# Designing a minibinder against a BetR domain protein

The target is a BetR domain protein from Bacillota.

Target sequence: MDSQALKVELLTKRKKAGDISDALGISKSAFYRKLKGETAFTQVEIVKIREILGITNERMIEIFFNEEVS

Starting binder sequence: NPPSPETQRRIRKLIKQIRKLLDEARAELEKVKRLGDKEGAKKARDIVEVMAFNYNLYLSMGSSEAEFKLLLKVSKELLEKVRRLAREAAAQ

Co-folded model of the target and the binder:
Amino acid sequence: MDSQALKVELLTKRKKAGDISDALGISKSAFYRKLKGETAFTQVEIVKIREILGITNERMIEIFFNEEVS
Amino acid sequence: NPPSPETQRRIRKLIKQIRKLLDEARAELEKVKRLGDKEGAKKARDIVEVMAFNYNLYLSMGSSEAEFKLLLKVSKELLEKVRRLAREAAAQ
Repeated sequence: MDSQALKVELLTKRKKAGDISDALGISKSAFYRKLKGETAFTQVEIVKIREILGITNERMIEIFFNEEVS
Repeated sequence: NPPSPETQRRIRKLIKQIRKLLDEARAELEKVKRLGDKEGAKKARDIVEVMAFNYNLYLSMGSSEAEFKLLLKVSKELLEKVRRLAREAAAQ
């Protein structure tokens, strides 16, 4: 997962921690650990993040599955 | 390779500028609260939370000079939105 690219998407979409963590049903602390790459996002969580951020499937793959796409 | 000392100095300056904008936005939110505009305060609080979250995130994640420049740009835009909310609250 490209944590730096995800960080940039959160800023450009003007998101705060609660916008994501509440929708995922996880704590802000758990979200921070996942965002930093310390724990993984689940497939369901990735789909929800794509919807919340309004990014394309291609951009989602670039962020979350970059090694599998190349 | 770590950024050059010159780049690190520029990043520290950017961080100070962004922190100042966040502090100013917090002050504007307090103005809206004191004016009793509950809807404006809710909107302003949401914006301040976006600013604070991204400021702390960018500090914690080894952000580049370019990424801090983006944060500065967005922080300026968000502060202006909070200032507009404070002006609207004062006009009521």

All structures and binding outcomes here are computed predictions; none has been measured.

## Design 1: Leu57→Asp

In the starting binder, our first lead, Leu57 of helix 2 rests against the target's Lys7, Tyr32 and Leu35. Our calculations indicate that aspartate strongly disfavors complex formation. No reliable binding mode emerges, probably because burying a carboxylate in this largely nonpolar patch is costly.

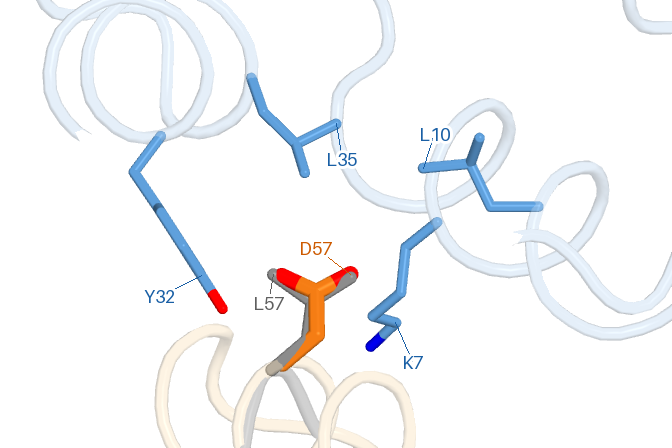
Leu57→Asp laid onto the earlier pose, with the old side chain gray, the new one orange, and target Lys7, Leu10, Tyr32 and Leu35 blue. Dashes in these pictures mark polar contacts in a single prediction; the description keeps to bonds found in a majority of the models.

## Design 2: Ser64→Thr

The binder's Ser64 lies in a loop and makes no lasting target contact. Predicted affinity with threonine is essentially unaltered, and the current lead stays. The new side chain is equally uninvolved.

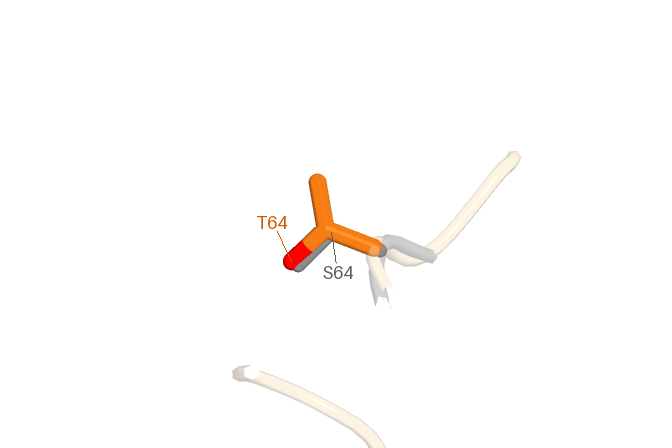
Ser64→Thr, with no target residue close enough to draw.

## Design 3: Lys81→Glu

Lys81, in binder helix 3, places a positive charge near the target's Arg14. Reversing it has little effect on modelled binding and is not adopted. Glutamate forms no steady contact, suggesting that this position is too peripheral for its charge to matter much.

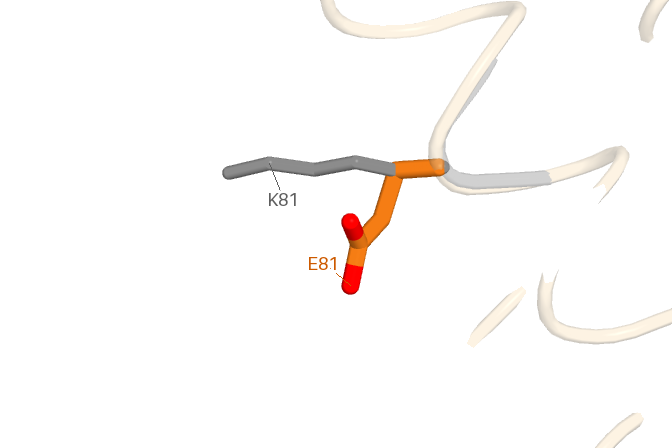
Lys81→Glu, with no target residue within drawing range.

## Design 4: Tyr58→Leu

Tyr58, in binder helix 2, lies against target Lys7 and Leu11 and hydrogen-bonds to that lysine's backbone. In the leucine variant, the binder's predicted hold is far weaker. Its placement becomes uncertain, which could reflect loss of the ring, the hydroxyl or both.

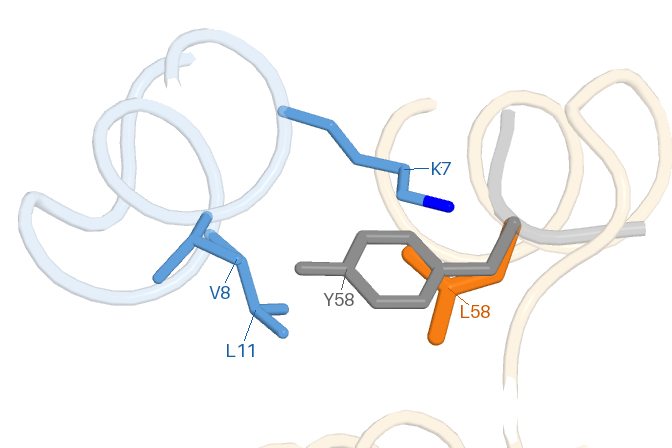
Tyr58→Leu beside target Lys7, Val8 and Leu11.

## Design 5: Glu67→Lys

Glu67, in binder helix 3, forms a salt bridge with target Lys7 and touches target Val8. With lysine, binding is expected to deteriorate sharply. No convincing complex forms, plausibly because repulsion replaces attraction.

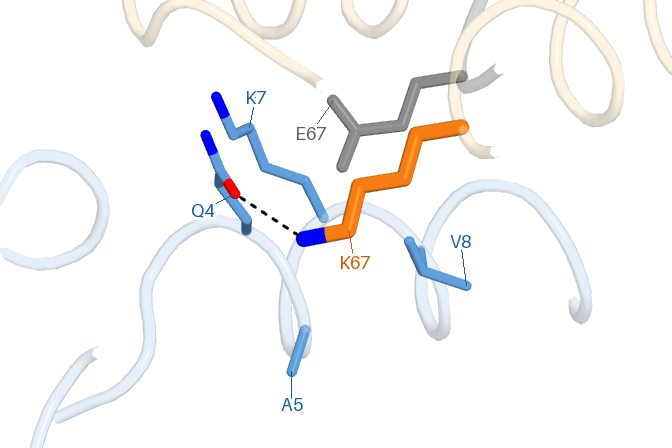
Glu67→Lys near target Gln4, Ala5, Lys7 and Val8.

## Design 6: Glu49→Asp/Leu57→Ile/Ser63→Glu/Val74→Thr

On the target, Lys16 meets the binder's Glu49; Lys7, Tyr32 and Leu35 meet its Leu57; and Leu11 and Arg14 meet its Val74. Binder Ser63, in the loop, hydrogen-bonds to target Lys7. The calculations weigh heavily against this combination. The binder finds no dependable position, and no single change can be blamed.

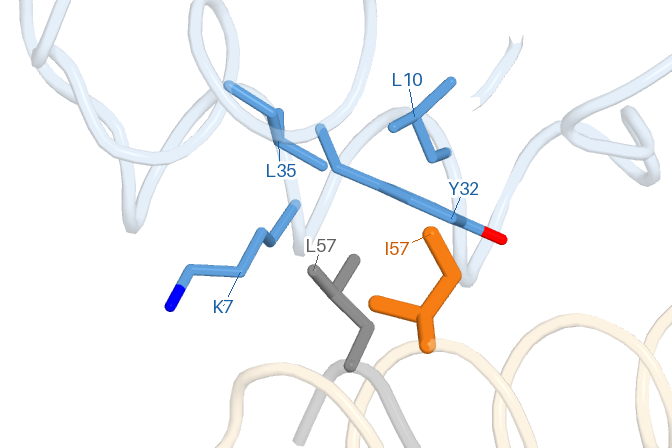
Leu57→Ile among target Lys7, Leu10, Tyr32 and Leu35.

## Design 7: Phe53→Met

Phe53, in binder helix 2, nestles among target Leu10, Lys15, Lys16, Ala17, Phe31 and Tyr32. Predicted affinity with methionine is severely compromised. The complex is poorly defined, suggesting that a flexible hydrophobic chain cannot fill this pocket as a broad, rigid ring does.

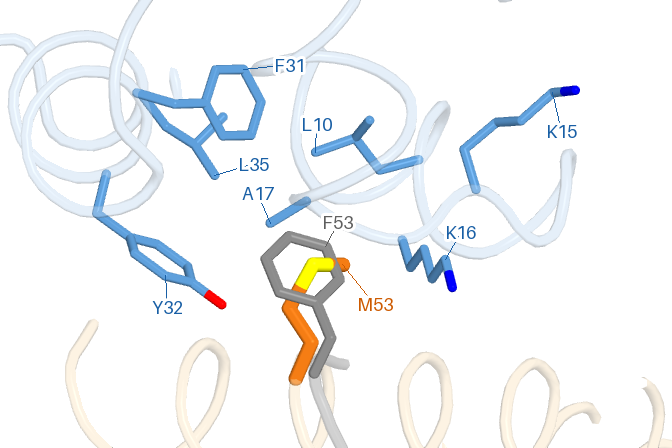
Phe53→Met amid target Leu10, Lys15, Lys16, Ala17, Phe31 and Tyr32.

## Design 8: Val50→Asp/Asn54→Met/Tyr58→Glu/Val74→Asp

Binder Val50 lies along the target's Arg14–Lys16 loop, while binder Asn54 hydrogen-bonds to the backbone of target Lys15. That asparagine and the binder's Tyr58 and Val74 all touch target Leu11. Together the changes greatly weaken modelled binding. No credible interface remains; acids in nonpolar contacts and the lost hydrogen bond may both contribute.

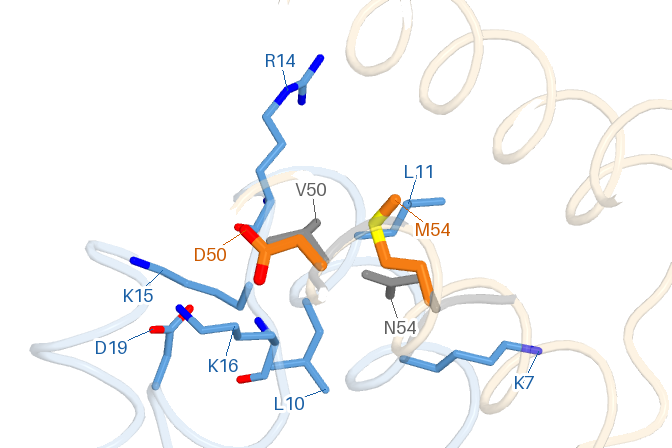
Val50→Asp/Asn54→Met laid onto the earlier pose, near target Leu10, Leu11, Arg14, Lys15 and Lys16.

## Design 9: Glu49→Ile/Ser63→Ala/Leu70→Tyr/Val74→Phe

The binder's Glu49 and Ser63 engage target Lys16 and Lys7 respectively, while its Leu70 and Val74, in helix 3, flank target Leu11. This variant's computed hold is much weaker. Its docking is unresolved, perhaps because the larger rings crowd the interface, though the changes cannot be separated.

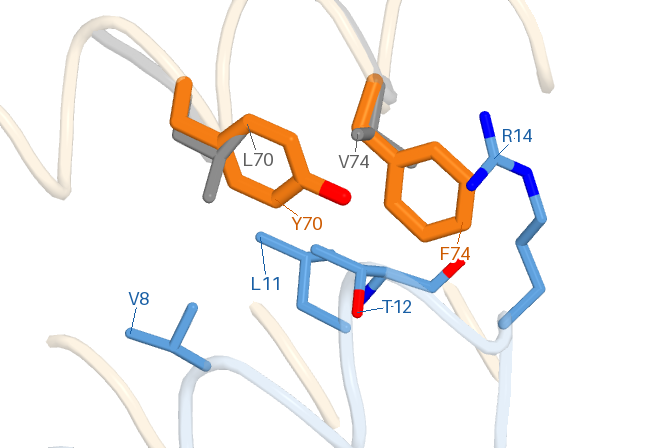
Leu70→Tyr/Val74→Phe laid onto the earlier pose, beside target Val8, Leu11, Thr12 and Arg14.

## Design 10: Leu71→Lys

Leu71, in binder helix 3, also leans on target Leu11. For the lysine variant, predicted binding deteriorates greatly. No trustworthy arrangement appears, probably because a charged group is ill suited to covering a leucine.

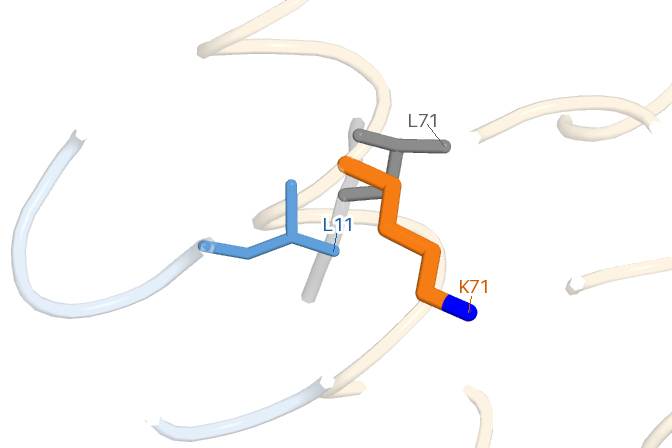
Leu71→Lys beside target Leu11.

## Design 11: Asn54→Gln

Asn54, in binder helix 2, touches target Leu11 and hydrogen-bonds to the backbone of target Lys15. Our calculations indicate that glutamine disfavors complex formation. It retains these contacts and adds a hydrogen bond to the backbone of target Leu10, so the contacts do not explain the decline. The longer chain may cost more to immobilize.

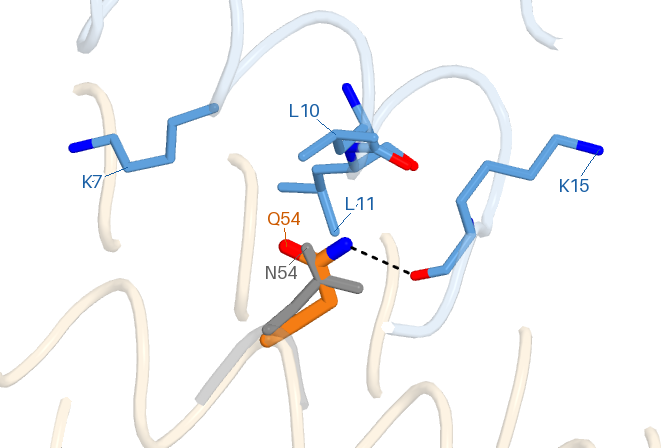
Asn54→Gln near target Lys7, Leu10, Leu11 and Lys15.

## Design 12: Val82→Ala

Val82, in binder helix 3, has no persistent contact with the target. Predicted affinity with alanine is improved, and this design becomes the current lead. Alanine makes no steady contact either, leaving the gain unexplained.

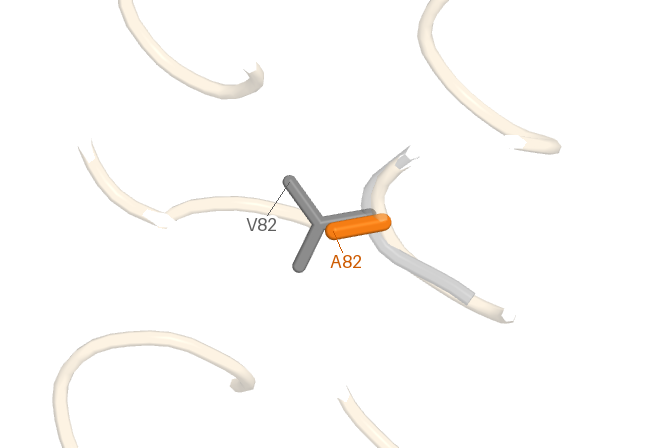
Val82→Ala, with no target residue near enough to show.

## Design 13: Glu49→Gln/Leu57→Phe/Leu71→Phe/Glu77→Tyr

Binder Glu49, Leu57 and Leu71 meet the target at Lys16, the Lys7–Leu35 patch and Leu11 respectively, and binder Glu77 forms a salt bridge with target Arg14. The combination drastically weakens computed binding. No clear binding mode survives; added bulk and the lost charge pair are both possible causes.

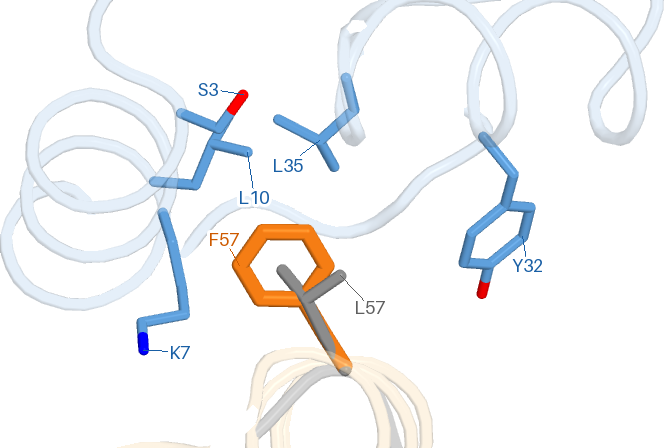
Leu57→Phe laid onto the earlier pose, among target Ser3, Lys7, Leu10, Tyr32 and Leu35.

## Design 14: Val50→Tyr/Asn54→Met/Met61→Ile/Glu67→Asp

The binder's Val50 and Asn54 engage the target loop around Lys15. Its loop residue Met61 lies against target Ser3 and Lys7, and its Glu67 pairs with that lysine. Here the predicted hold is far weaker. The binder cannot be placed reliably, possibly through a mix of crowding, lost hydrogen bonding and the acid's shorter reach.

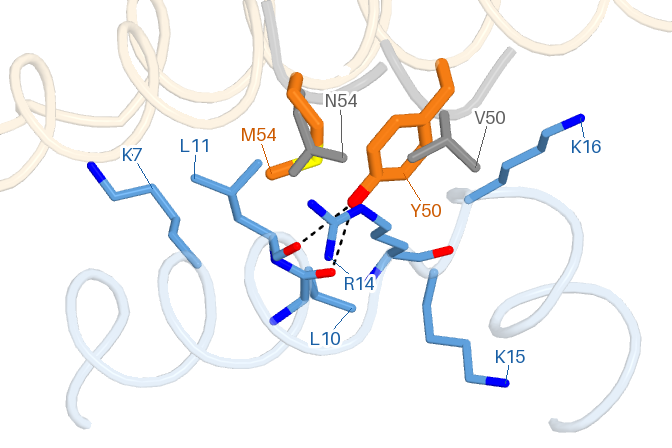
Val50→Tyr/Asn54→Met near target Leu10, Leu11, Arg14, Lys15 and Lys16.

## Design 15: Tyr58→Phe

In the current lead, binder Tyr58 touches target Lys7 and Leu11 but no longer shows its backbone hydrogen bond. With phenylalanine, binding is expected to improve, and the change is carried forward. The ring keeps its contacts, and binder Glu67 regains contact with target Val8. Set beside the leucine result, this suggests that the ring is what matters, while an unpaired hydroxyl is costly to bury.

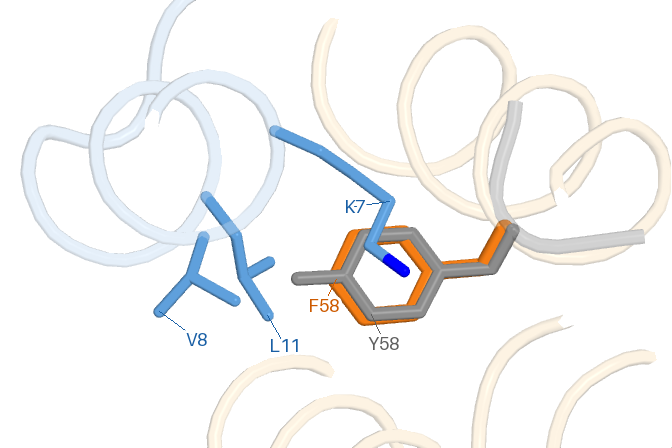
Tyr58→Phe beside target Lys7, Val8 and Leu11.

## Design 16: Val50→Ile/Leu57→Val/Leu59→Val/Ser64→Thr

Binder Val50 touches target Arg14, Lys15 and Lys16, and binder Leu57 touches target Lys7 and Leu35. The binder's Leu59 and Ser64 make no steady contact. Our calculations indicate that the set favors complex formation, making this the current lead.

Ile50 keeps the loop contacts, Val57 also reaches target Tyr32, and Val59 and Thr64 remain uninvolved. Binder Phe58 now meets target Val8, and binder Met61 meets target Leu35. The surfaces may fit more closely, but no single change can be credited; Ser64→Thr alone was about neutral.

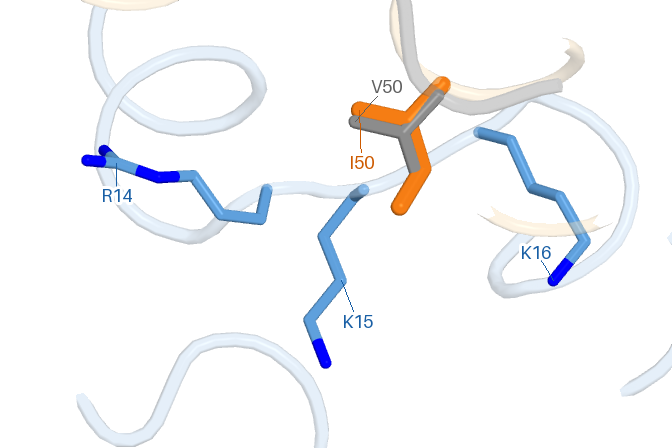
Val50→Ile against target Arg14, Lys15 and Lys16.

## Design 17: Glu67→Val

Binder Glu67 still pairs with target Lys7 and touches target Val8. Predicted affinity with valine is severely compromised. No well-defined complex results even though valine adds no repulsion, which suggests that the salt bridge itself matters.

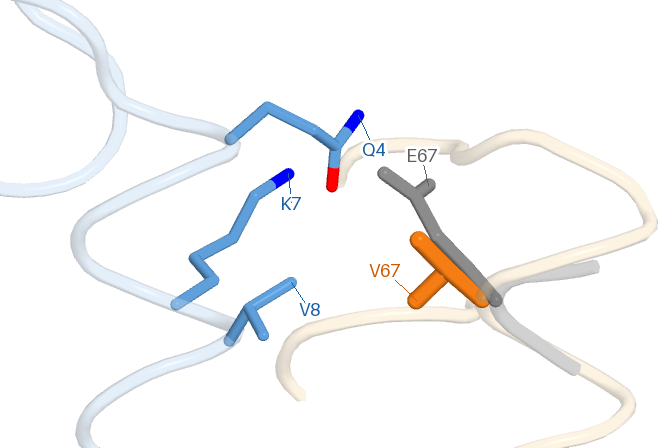
Glu67→Val near target Gln4, Lys7 and Val8.

## Design 18: Glu49→Asp/Phe53→Ile/Phe58→Trp/Ser60→Tyr

The binder's Glu49 touches target Lys16, and its Phe53 fills the pocket by target Tyr32. Its Phe58 covers target Lys7, Val8 and Leu11, while its Ser60 only grazes target Lys36. These changes greatly weaken modelled binding. The binder's position becomes doubtful, perhaps because both phenylalanine sites are reshaped, although neither change is tested alone.

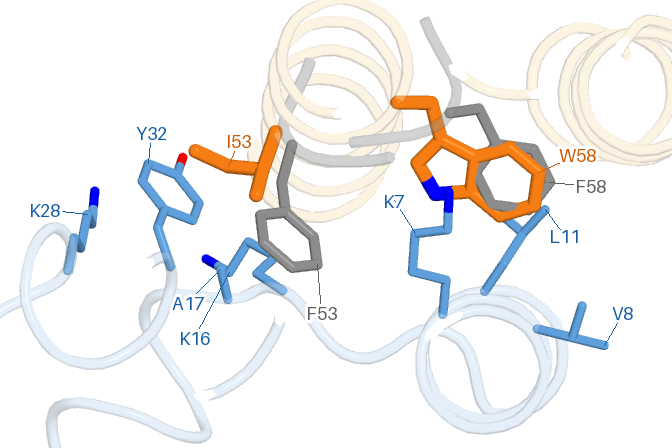
Phe53→Ile/Phe58→Trp among target Lys7, Val8, Leu11, Lys16, Ala17 and Tyr32.

## Design 19: Met61→Lys

Binder Met61 sits among target Ser3, Lys7, Leu35 and Lys36, its backbone hydrogen-bonded to target Gln4. In the lysine variant, the predicted hold is far weaker.

The new side chain only brushes target Gln4 and Lys7. Binder Ser63 and Glu67 give up their bonds to target Lys7 and hydrogen-bond to target Gln4, while that lysine bonds to the backbone of binder Val57. A positive charge among target lysines probably disturbs both the packing and the salt bridge.

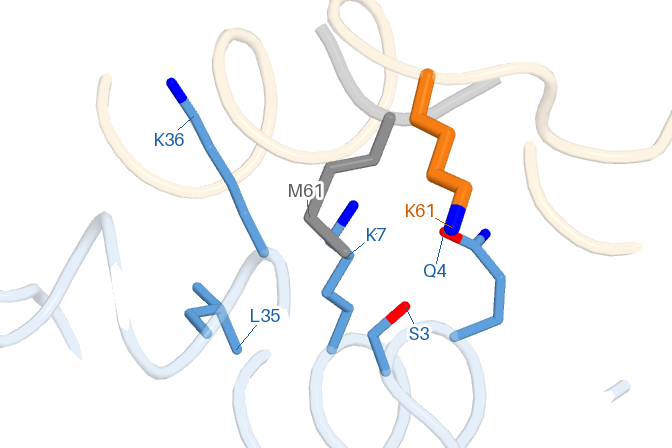
Met61→Lys among target Ser3, Gln4, Lys7, Leu35 and Lys36.

## The final design

Design 16 is the best overall and is predicted to bind far better than the starting binder, with a confidently modelled interface. It carries Val50→Ile/Leu57→Val/Tyr58→Phe/Leu59→Val/Ser64→Thr/Val82→Ala.

Final binder sequence: NPPSPETQRRIRKLIKQIRKLLDEARAELEKVKRLGDKEGAKKARDIVEIMAFNYNVFVSMGSTEAEFKLLLKVSKELLEKARRLAREAAAQ

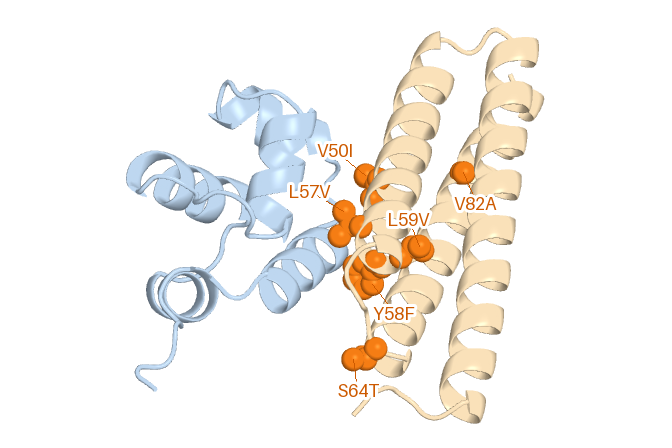
The final complex, with the target pale blue, the binder pale orange and side chains that differ from the start as orange spheres.

## What this target wants from a binder

The predictions favor a closely fitted nonpolar face on binder helix 2. Phe53 fills the pocket lined by target Leu10, Phe31 and Tyr32, and Phe58 covers target Lys7, Val8 and Leu11. Aliphatic residues suit binder positions 50 and 57, with isoleucine and valine in the best combination. The binder's Met61 extends this face, and its Leu70, Leu71 and Val74 enclose target Leu11.

Around this core, the models favor polar partners for a positively charged site. Binder Glu67 and Ser63 hold target Lys7, and binder Asn54 suits the backbone of target Lys15 better than glutamine does. Binder Glu77 and Asp46 pair with target Arg14 and Lys16 respectively, though neither is tested alone.

The predictions argue against aspartate at binder position 57, lysine at 61 or 71, losing the ring at 53 or 58, and removing the acid at 67. Combinations that bring bulkier aromatics into the interface also fare poorly. Modest changes that preserve the rings, the nonpolar packing and the salt bridge to target Lys7 fare best.